# Mutating a minibinder against a Solanaceae PORR domain-containing protein

Our target was a PORR domain-containing protein from Solanaceae.

Target sequence: MEMFRIAPSLFRTSEKKIRLGLEFFLGTVKLTESTLVQHPSLLMFSMEKRVIPRYKVLQLIKSKKLVKKEPSFYSAICFREHVFLEKYVLRFPESAEELLMAYKVHSLDVGEE

Starting binder sequence: NNSSLSSSESRIERVYDKVKEKMELFEKYGEEVRDEFVEFYKDNDEDDVGMLKYMDFFVSKIQ

This is the structural model for those sequences.
Amino acid sequence: MEMFRIAPSLFRTSEKKIRLGLEFFLGTVKLTESTLVQHPSLLMFSMEKRVIPRYKVLQLIKSKKLVKKEPSFYSAICFREHVFLEKYVLRFPESAEELLMAYKVHSLDVGEE
Amino acid sequence: NNSSLSSSESRIERVYDKVKEKMELFEKYGEEVRDEFVEFYKDNDEDDVGMLKYMDFFVSKIQ
């Protein structure tokens, strides 16, 4: 009872938000159904500020073949910002500027420059 | 592109139902792992990420 008060936002996520997140994770990222069922927290993170920027960095790491073993998507999403940047951007100094630019996806809701 | 058995909408609905089931189990029984989680996350006494890890920790225990 008391633990559920600690995390009330986990149970208020709208069906529409969950469905949109599932479309991205299953369709674009290509996670397995099992991964999503075991890690429902993935559906709670901000898509624009956290999930999509980090996914773009991971995709670039993969396309540039900077690692032999594909990193865990779940871990990459869960790291604090500083830790994520250390592990996935600054670790590859020859590519760090390109990775950081991919991470700095800028999405303006009003959208004019 | 799974065909007739799991079209995009059918697959999404199936996963949604399973995730909802896990969240409901967490709501009912999550307290059972509270002491273990608190000990496991003793150094992570924060904020939204810690709460999300708690839910996922519970789900890992009920496999």

Every structure and every effect on binding described here was computed rather than measured.

## Trial 1: Asp56Asn

Against this target, the Asp56Asn variant was predicted to be a far worse binder than the starting design. Asp56, in the binder's second helix, lay against target His39 and hydrogen-bonded to target Tyr74 and Ser41, including the serine's backbone. The variant could not be placed reliably, so we had no new contacts to compare. Asparagine drops the charge and swaps an acceptor oxygen for a donor group, which may have upset that network. The starting design remained the current lead.

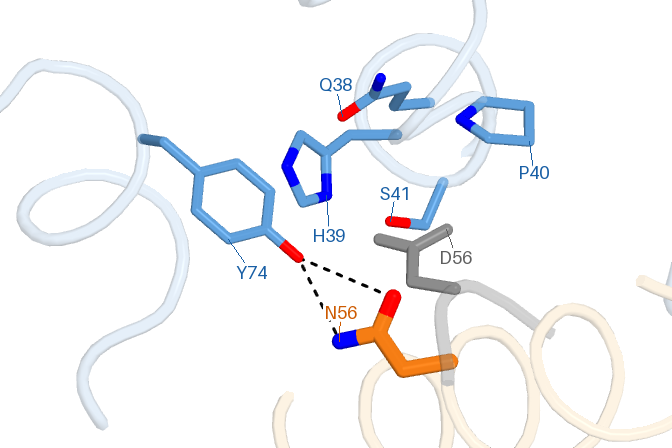
Asp56Asn, with the old side chain gray, the new one orange, and target residues including His39, Ser41 and Tyr74 blue. Only one of the repeated predictions is pictured each time, with dashes for its possible hydrogen bonds; the text goes by what most predictions agree on, which may be fewer bonds.

## Trial 2: Lys18Arg

Predicted binding by the Lys18Arg variant resembled that of the current lead. Both of these long, positive side chains reached from the first helix to target Val37, so little changed locally. A new salt bridge between binder Asp47 and target Arg80 brought no evident benefit, and Lys18 stayed.

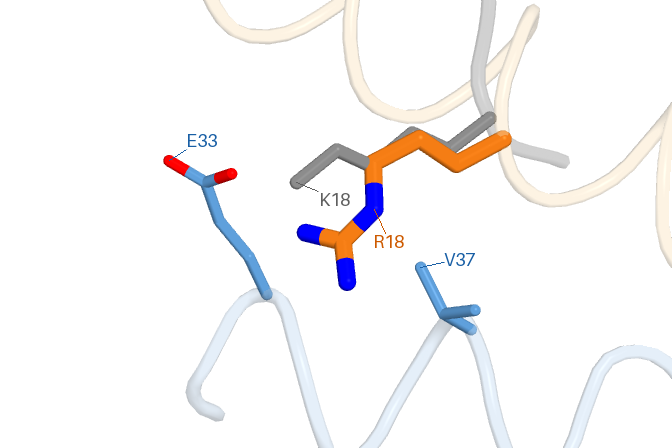
Lys18Arg beside target Glu33 and Val37.

## Trial 3: Leu52Pro

So, the Leu52Pro variant versus the current lead: the variant was predicted to bind tighter. Leucine, early in the second helix, had touched target Leu10, Ser41, Met44 and Phe45, and proline kept all but Leu10. The binder also shifted. Its Met23 left target Met44 for Thr13, Ile18 and Leu43, and its Met55 left target Ser41.

Why would proline suit a helix? It is often tolerated in the first turn, and its compact ring may have let the binder settle more favorably. This variant became the current lead.

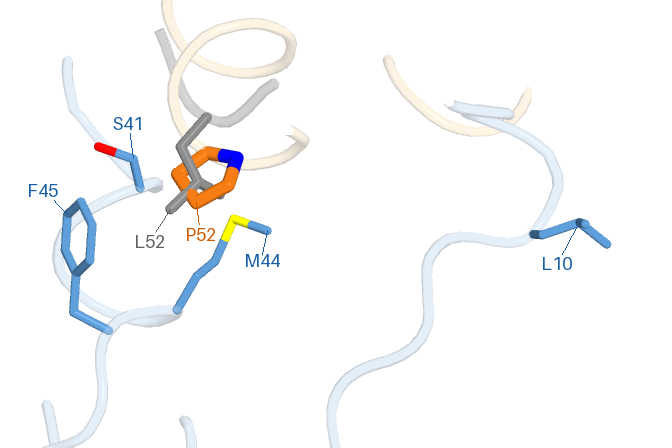
Leu52Pro among target Leu10, Ser41, Met44 and Phe45.

## Trial 4: Asp47Leu

Adding Asp47Leu to the binder was expected to make binding tighter. In the current lead, Asp47 sat in the loop between the helices without a lasting partner on the target. Leucine nestled against target Cys78 and Phe79, and its backbone hydrogen-bonded to target Arg80.

The binder shifted again, rearranging contacts around its Met23 and Phe26, while its Glu46 gained packing with target Phe79 and a backbone-to-backbone hydrogen bond with target Arg80. A nonpolar side chain on a nonpolar patch plausibly helped the loop dock. Leu47 was carried forward with Pro52.

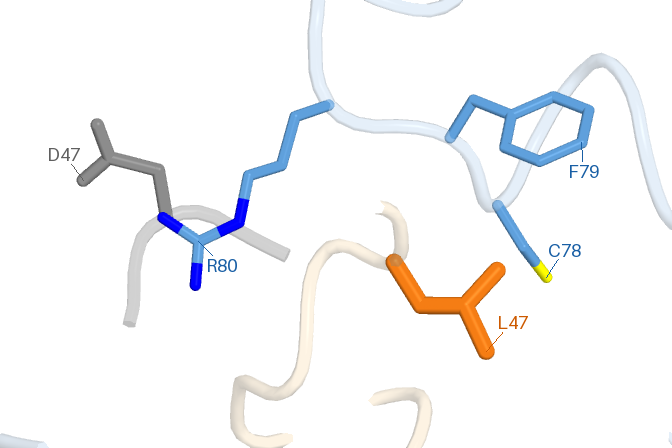
Asp47Leu near target Cys78, Phe79 and Arg80, with the old binder laid onto the new pose.

## Trial 5: Arg14Lys

With Arg14Lys in place, predicted binding stayed level. Arg14, in the first helix, had formed a salt bridge with target Glu33, whereas lysine held no consistent contact. Notice, though, that binder Arg11 picked up a bridge to the same glutamate, perhaps compensating. Arg14 was retained.

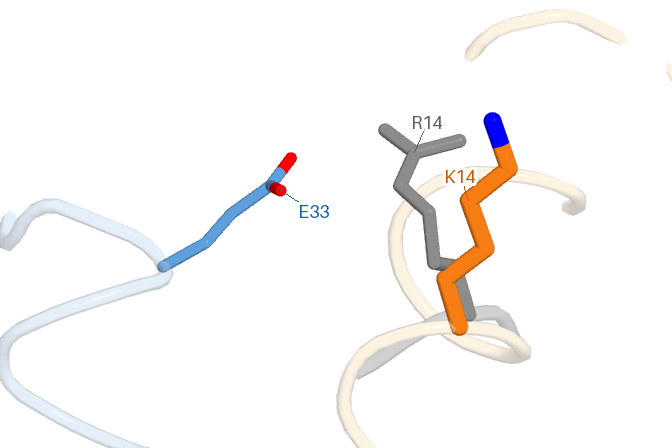
Arg14Lys alongside target Glu33.

## Trial 6: Phe37Leu

The Phe37Leu variant was modelled as a far worse binder than the current lead. Neither side chain at this first-helix position touched the target consistently. Elsewhere, binder Met23 gained contact with target Pro40, and binder Asp45 a backbone hydrogen bond to target Arg80, so the contacts did not explain the drop. The ring may have supported the binder's own fold. Phe37 stayed.

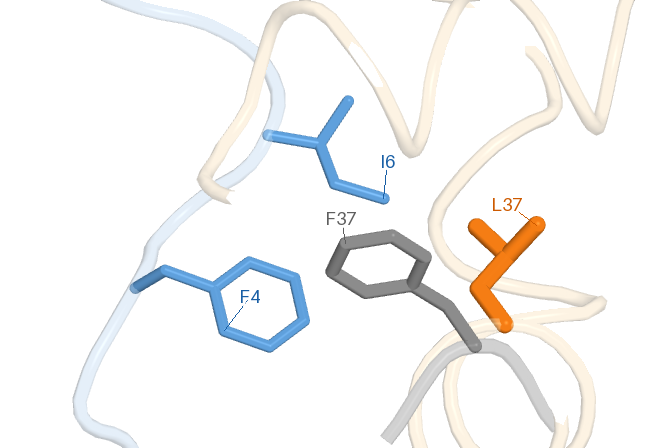
Phe37Leu with target Phe4 and Ile6.

## Trial 7: Tyr16Ile

Computed binding by the Tyr16Ile variant roughly matched that of the current lead. Tyrosine spread from the first helix across target Glu15, Ile18, Arg19 and Leu22, while the smaller isoleucine reached only Arg19 and Leu22. A new salt bridge from binder Lys20 to target Glu15 may have offset the lost packing. The mutation was not kept.

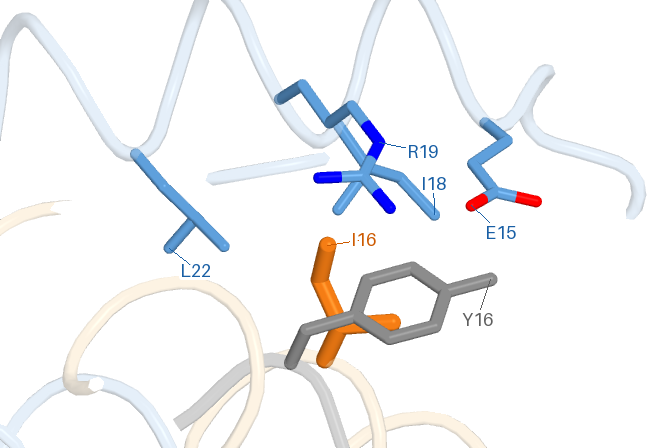
Tyr16Ile facing target Glu15, Ile18, Arg19 and Leu22.

## Trial 8: Phe26Ile

Now, Phe26Ile versus the current lead: the variant was predicted to bind more weakly. Phe26, in the first helix, rested on target Ile6 and Leu10, and isoleucine met target Phe11 instead. Both side chains are hydrophobic, so shape probably mattered, with the broad ring covering this patch better than a short, branched chain. Phe26 remained.

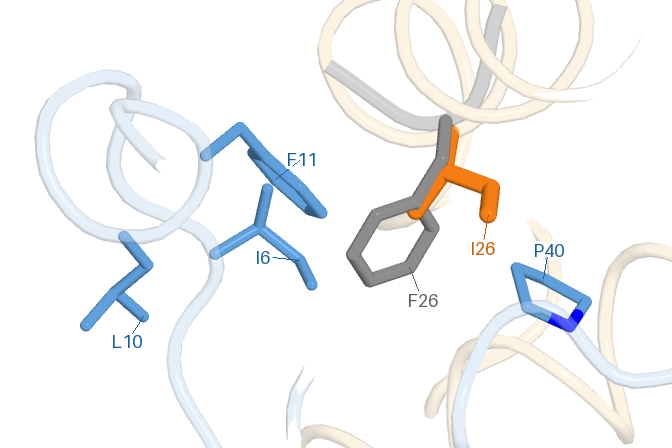
Phe26Ile with target Ile6, Leu10, Phe11 and Pro40.

## Trial 9: Glu31Trp

Adding Glu31Trp made no real difference to predicted binding. The glutamate, in the first helix, leaned on target Ile6, but tryptophan found no stable partner on the target. A large hydrophobic ring presumably offered little without a surface to lie on. The current lead was unchanged.

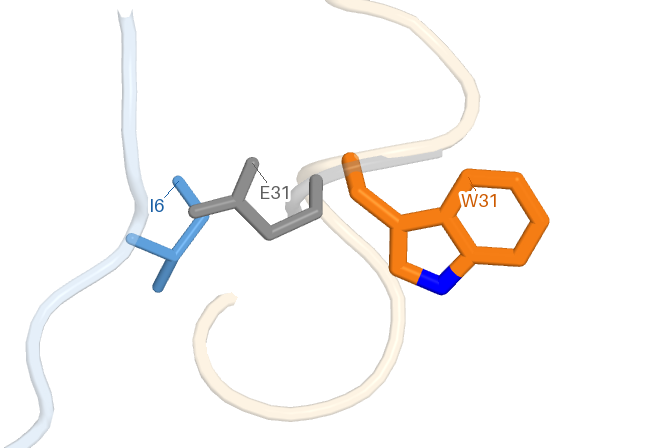
Glu31Trp near target Ile6.

## Trial 10: Glu13Tyr

With Glu13Tyr in the first helix, computed binding held steady. Glutamate's salt bridge to target Arg19 gave way to a hydrogen bond and packing from tyrosine, while binder Tyr16 lost touch with that arginine. It looked like an even trade, and Glu13 stayed.

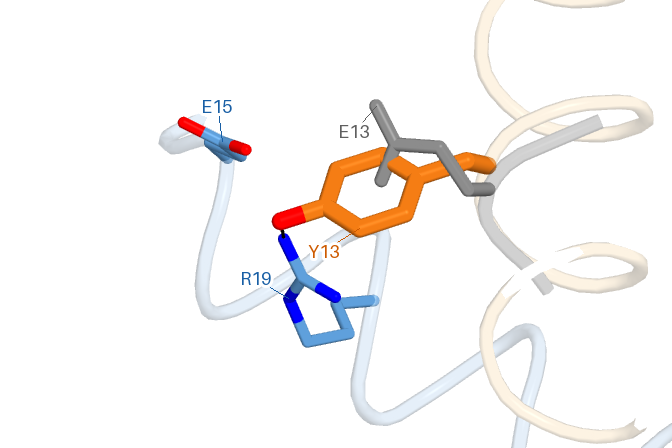
Glu13Tyr beside target Glu15 and Arg19.

## Trial 11: Tyr54Gln

The Tyr54Gln variant was predicted to be about as good a binder as the current lead. Tyrosine, in the second helix, touched target Ile6, while glutamine made no persistent contact, and binder Asp48 also lost its packing with target Arg80. Those contacts apparently contributed little, or a new one between binder Met23 and target Pro40 made up for them. Tyr54 was kept.

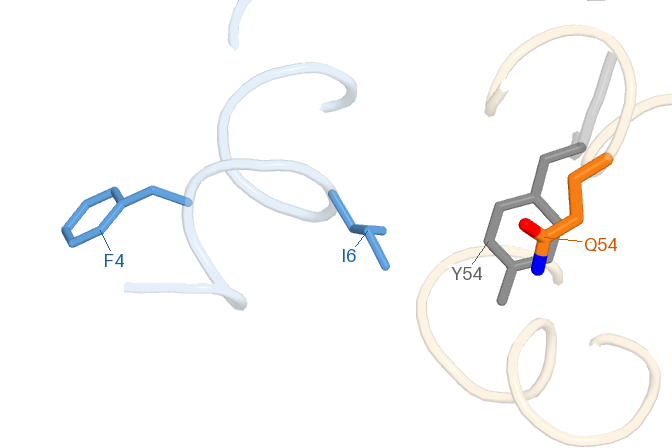
Tyr54Gln with target Phe4 and Ile6.

## Trial 12: Asp45Val

Modelled binding by the Asp45Val variant was close to that of the current lead. Both residues only grazed target Arg80 and Val83 from the loop, probably too lightly for a switch from charged to nonpolar to matter. Asp45 remained.

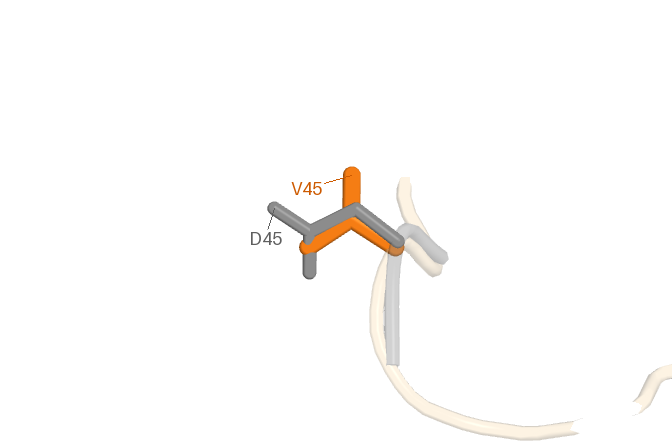
Asp45Val, with no target residue close enough to be drawn.

## Trial 13: Arg11Leu

So, Arg11Leu versus the current lead: they were predicted to bind about the same. Either side chain lay against target Leu26 and Glu33 from the first helix, suggesting that leucine could stand in for arginine's hydrocarbon stem. Binder Lys18 also gained a salt bridge to target Glu33. The mutation was not carried forward.

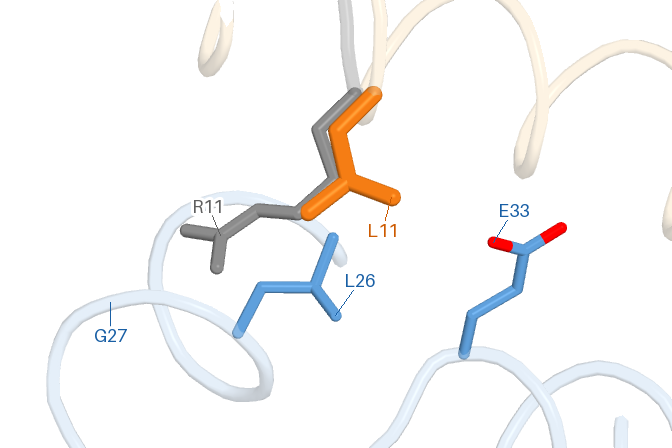
Arg11Leu next to target Leu26, Gly27 and Glu33.

## Trial 14: Val59Tyr

Adding Val59Tyr was expected to weaken binding. Valine, late in the second helix, fitted against target Gln38 and Pro40, and tyrosine kept only Pro40. The first helix gained contacts around target Val37 and Pro40, but binder Glu46 lost its packing with target Phe79 and its salt bridge to target Lys87. The bulky ring may have nudged the binder at the loop's expense. Val59 stayed.

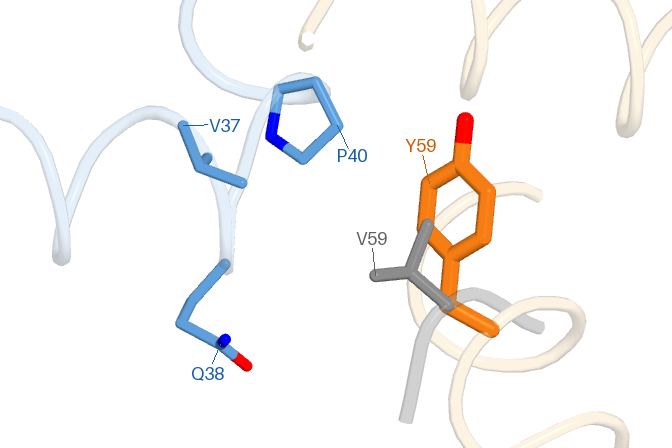
Val59Tyr with target Val37, Gln38 and Pro40.

## Trial 15: Lys53Leu

With Lys53Leu in place, predicted binding rose. Lysine, in the second helix, had hydrogen-bonded to target Tyr74. Leucine instead settled against target Cys78, which binder Leu47 already touched. Extending that nonpolar cluster was plausibly worth more than a hydrogen bond from a flexible, charged side chain. This variant became the current lead.

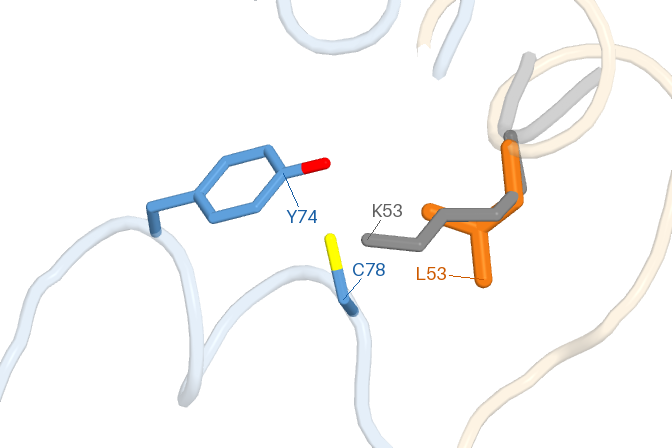
Lys53Leu beside target Tyr74 and Cys78.

## Trial 16: Asp56Thr

The Asp56Thr variant was computed to be a worse binder than the current lead. Threonine preserved this second-helix position's packing with target His39 and its hydrogen bonds to target Ser41, but lost the bond to target Tyr74. Recall that asparagine also fared poorly here. Together, they suggested that the site favored aspartate's charged carboxylate, and Asp56 was retained.

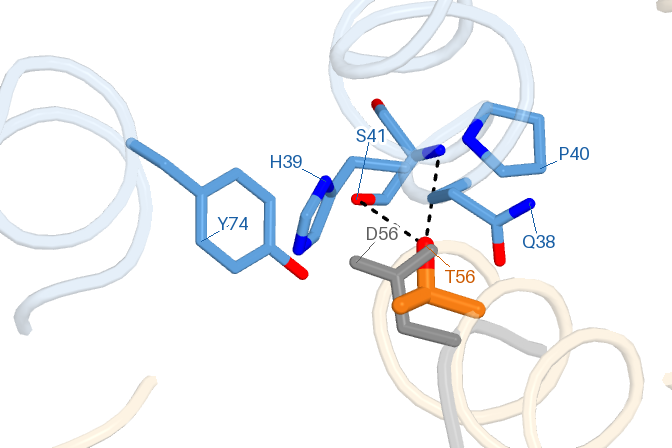
Asp56Thr among target residues including His39, Ser41 and Tyr74.

## Leu52Pro, Asp47Leu and Lys53Leu together

The best design overall carried these three mutations and was predicted to bind far better than the starting design, with a confidently modelled interface.

Final binder sequence: NNSSLSSSESRIERVYDKVKEKMELFEKYGEEVRDEFVEFYKDNDELDVGMPLYMDFFVSKIQ

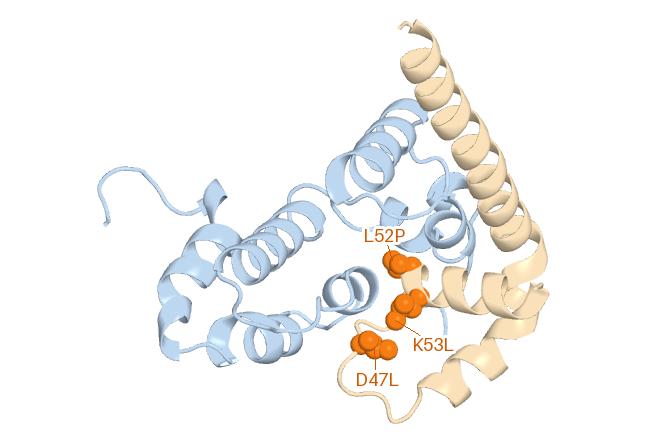
The whole final complex, with the target pale blue, the binder pale orange, and the side chains of Asp47Leu, Leu52Pro and Lys53Leu as orange spheres.

So what did this target want from a binder? The predictions favored leucines at binder positions 47 and 53, on the patch formed by target Cys78 and Phe79, and a compact proline at 52 against target Met44 and Phe45. They favored aspartate at 56 for target Ser41 and Tyr74, a small nonpolar valine at 59, and aromatic rings at 26 and 37. In the final model, binder Phe26 met target Ile6 and Phe11, and binder Phe37 reached target Phe4.

Binder Ile12, Val15, Val19, Met23, Met51 and Met55 supplied further nonpolar packing, although no trial tested them. Positions 11, 13, 14, 16, 18, 31, 45 and 54 each tolerated the one substitution tried, without predicted gain. What the predictions argued against was neutralizing the binder's Asp56, putting a bulky ring at 59, or trading Phe26 or Phe37 for a smaller aliphatic side chain.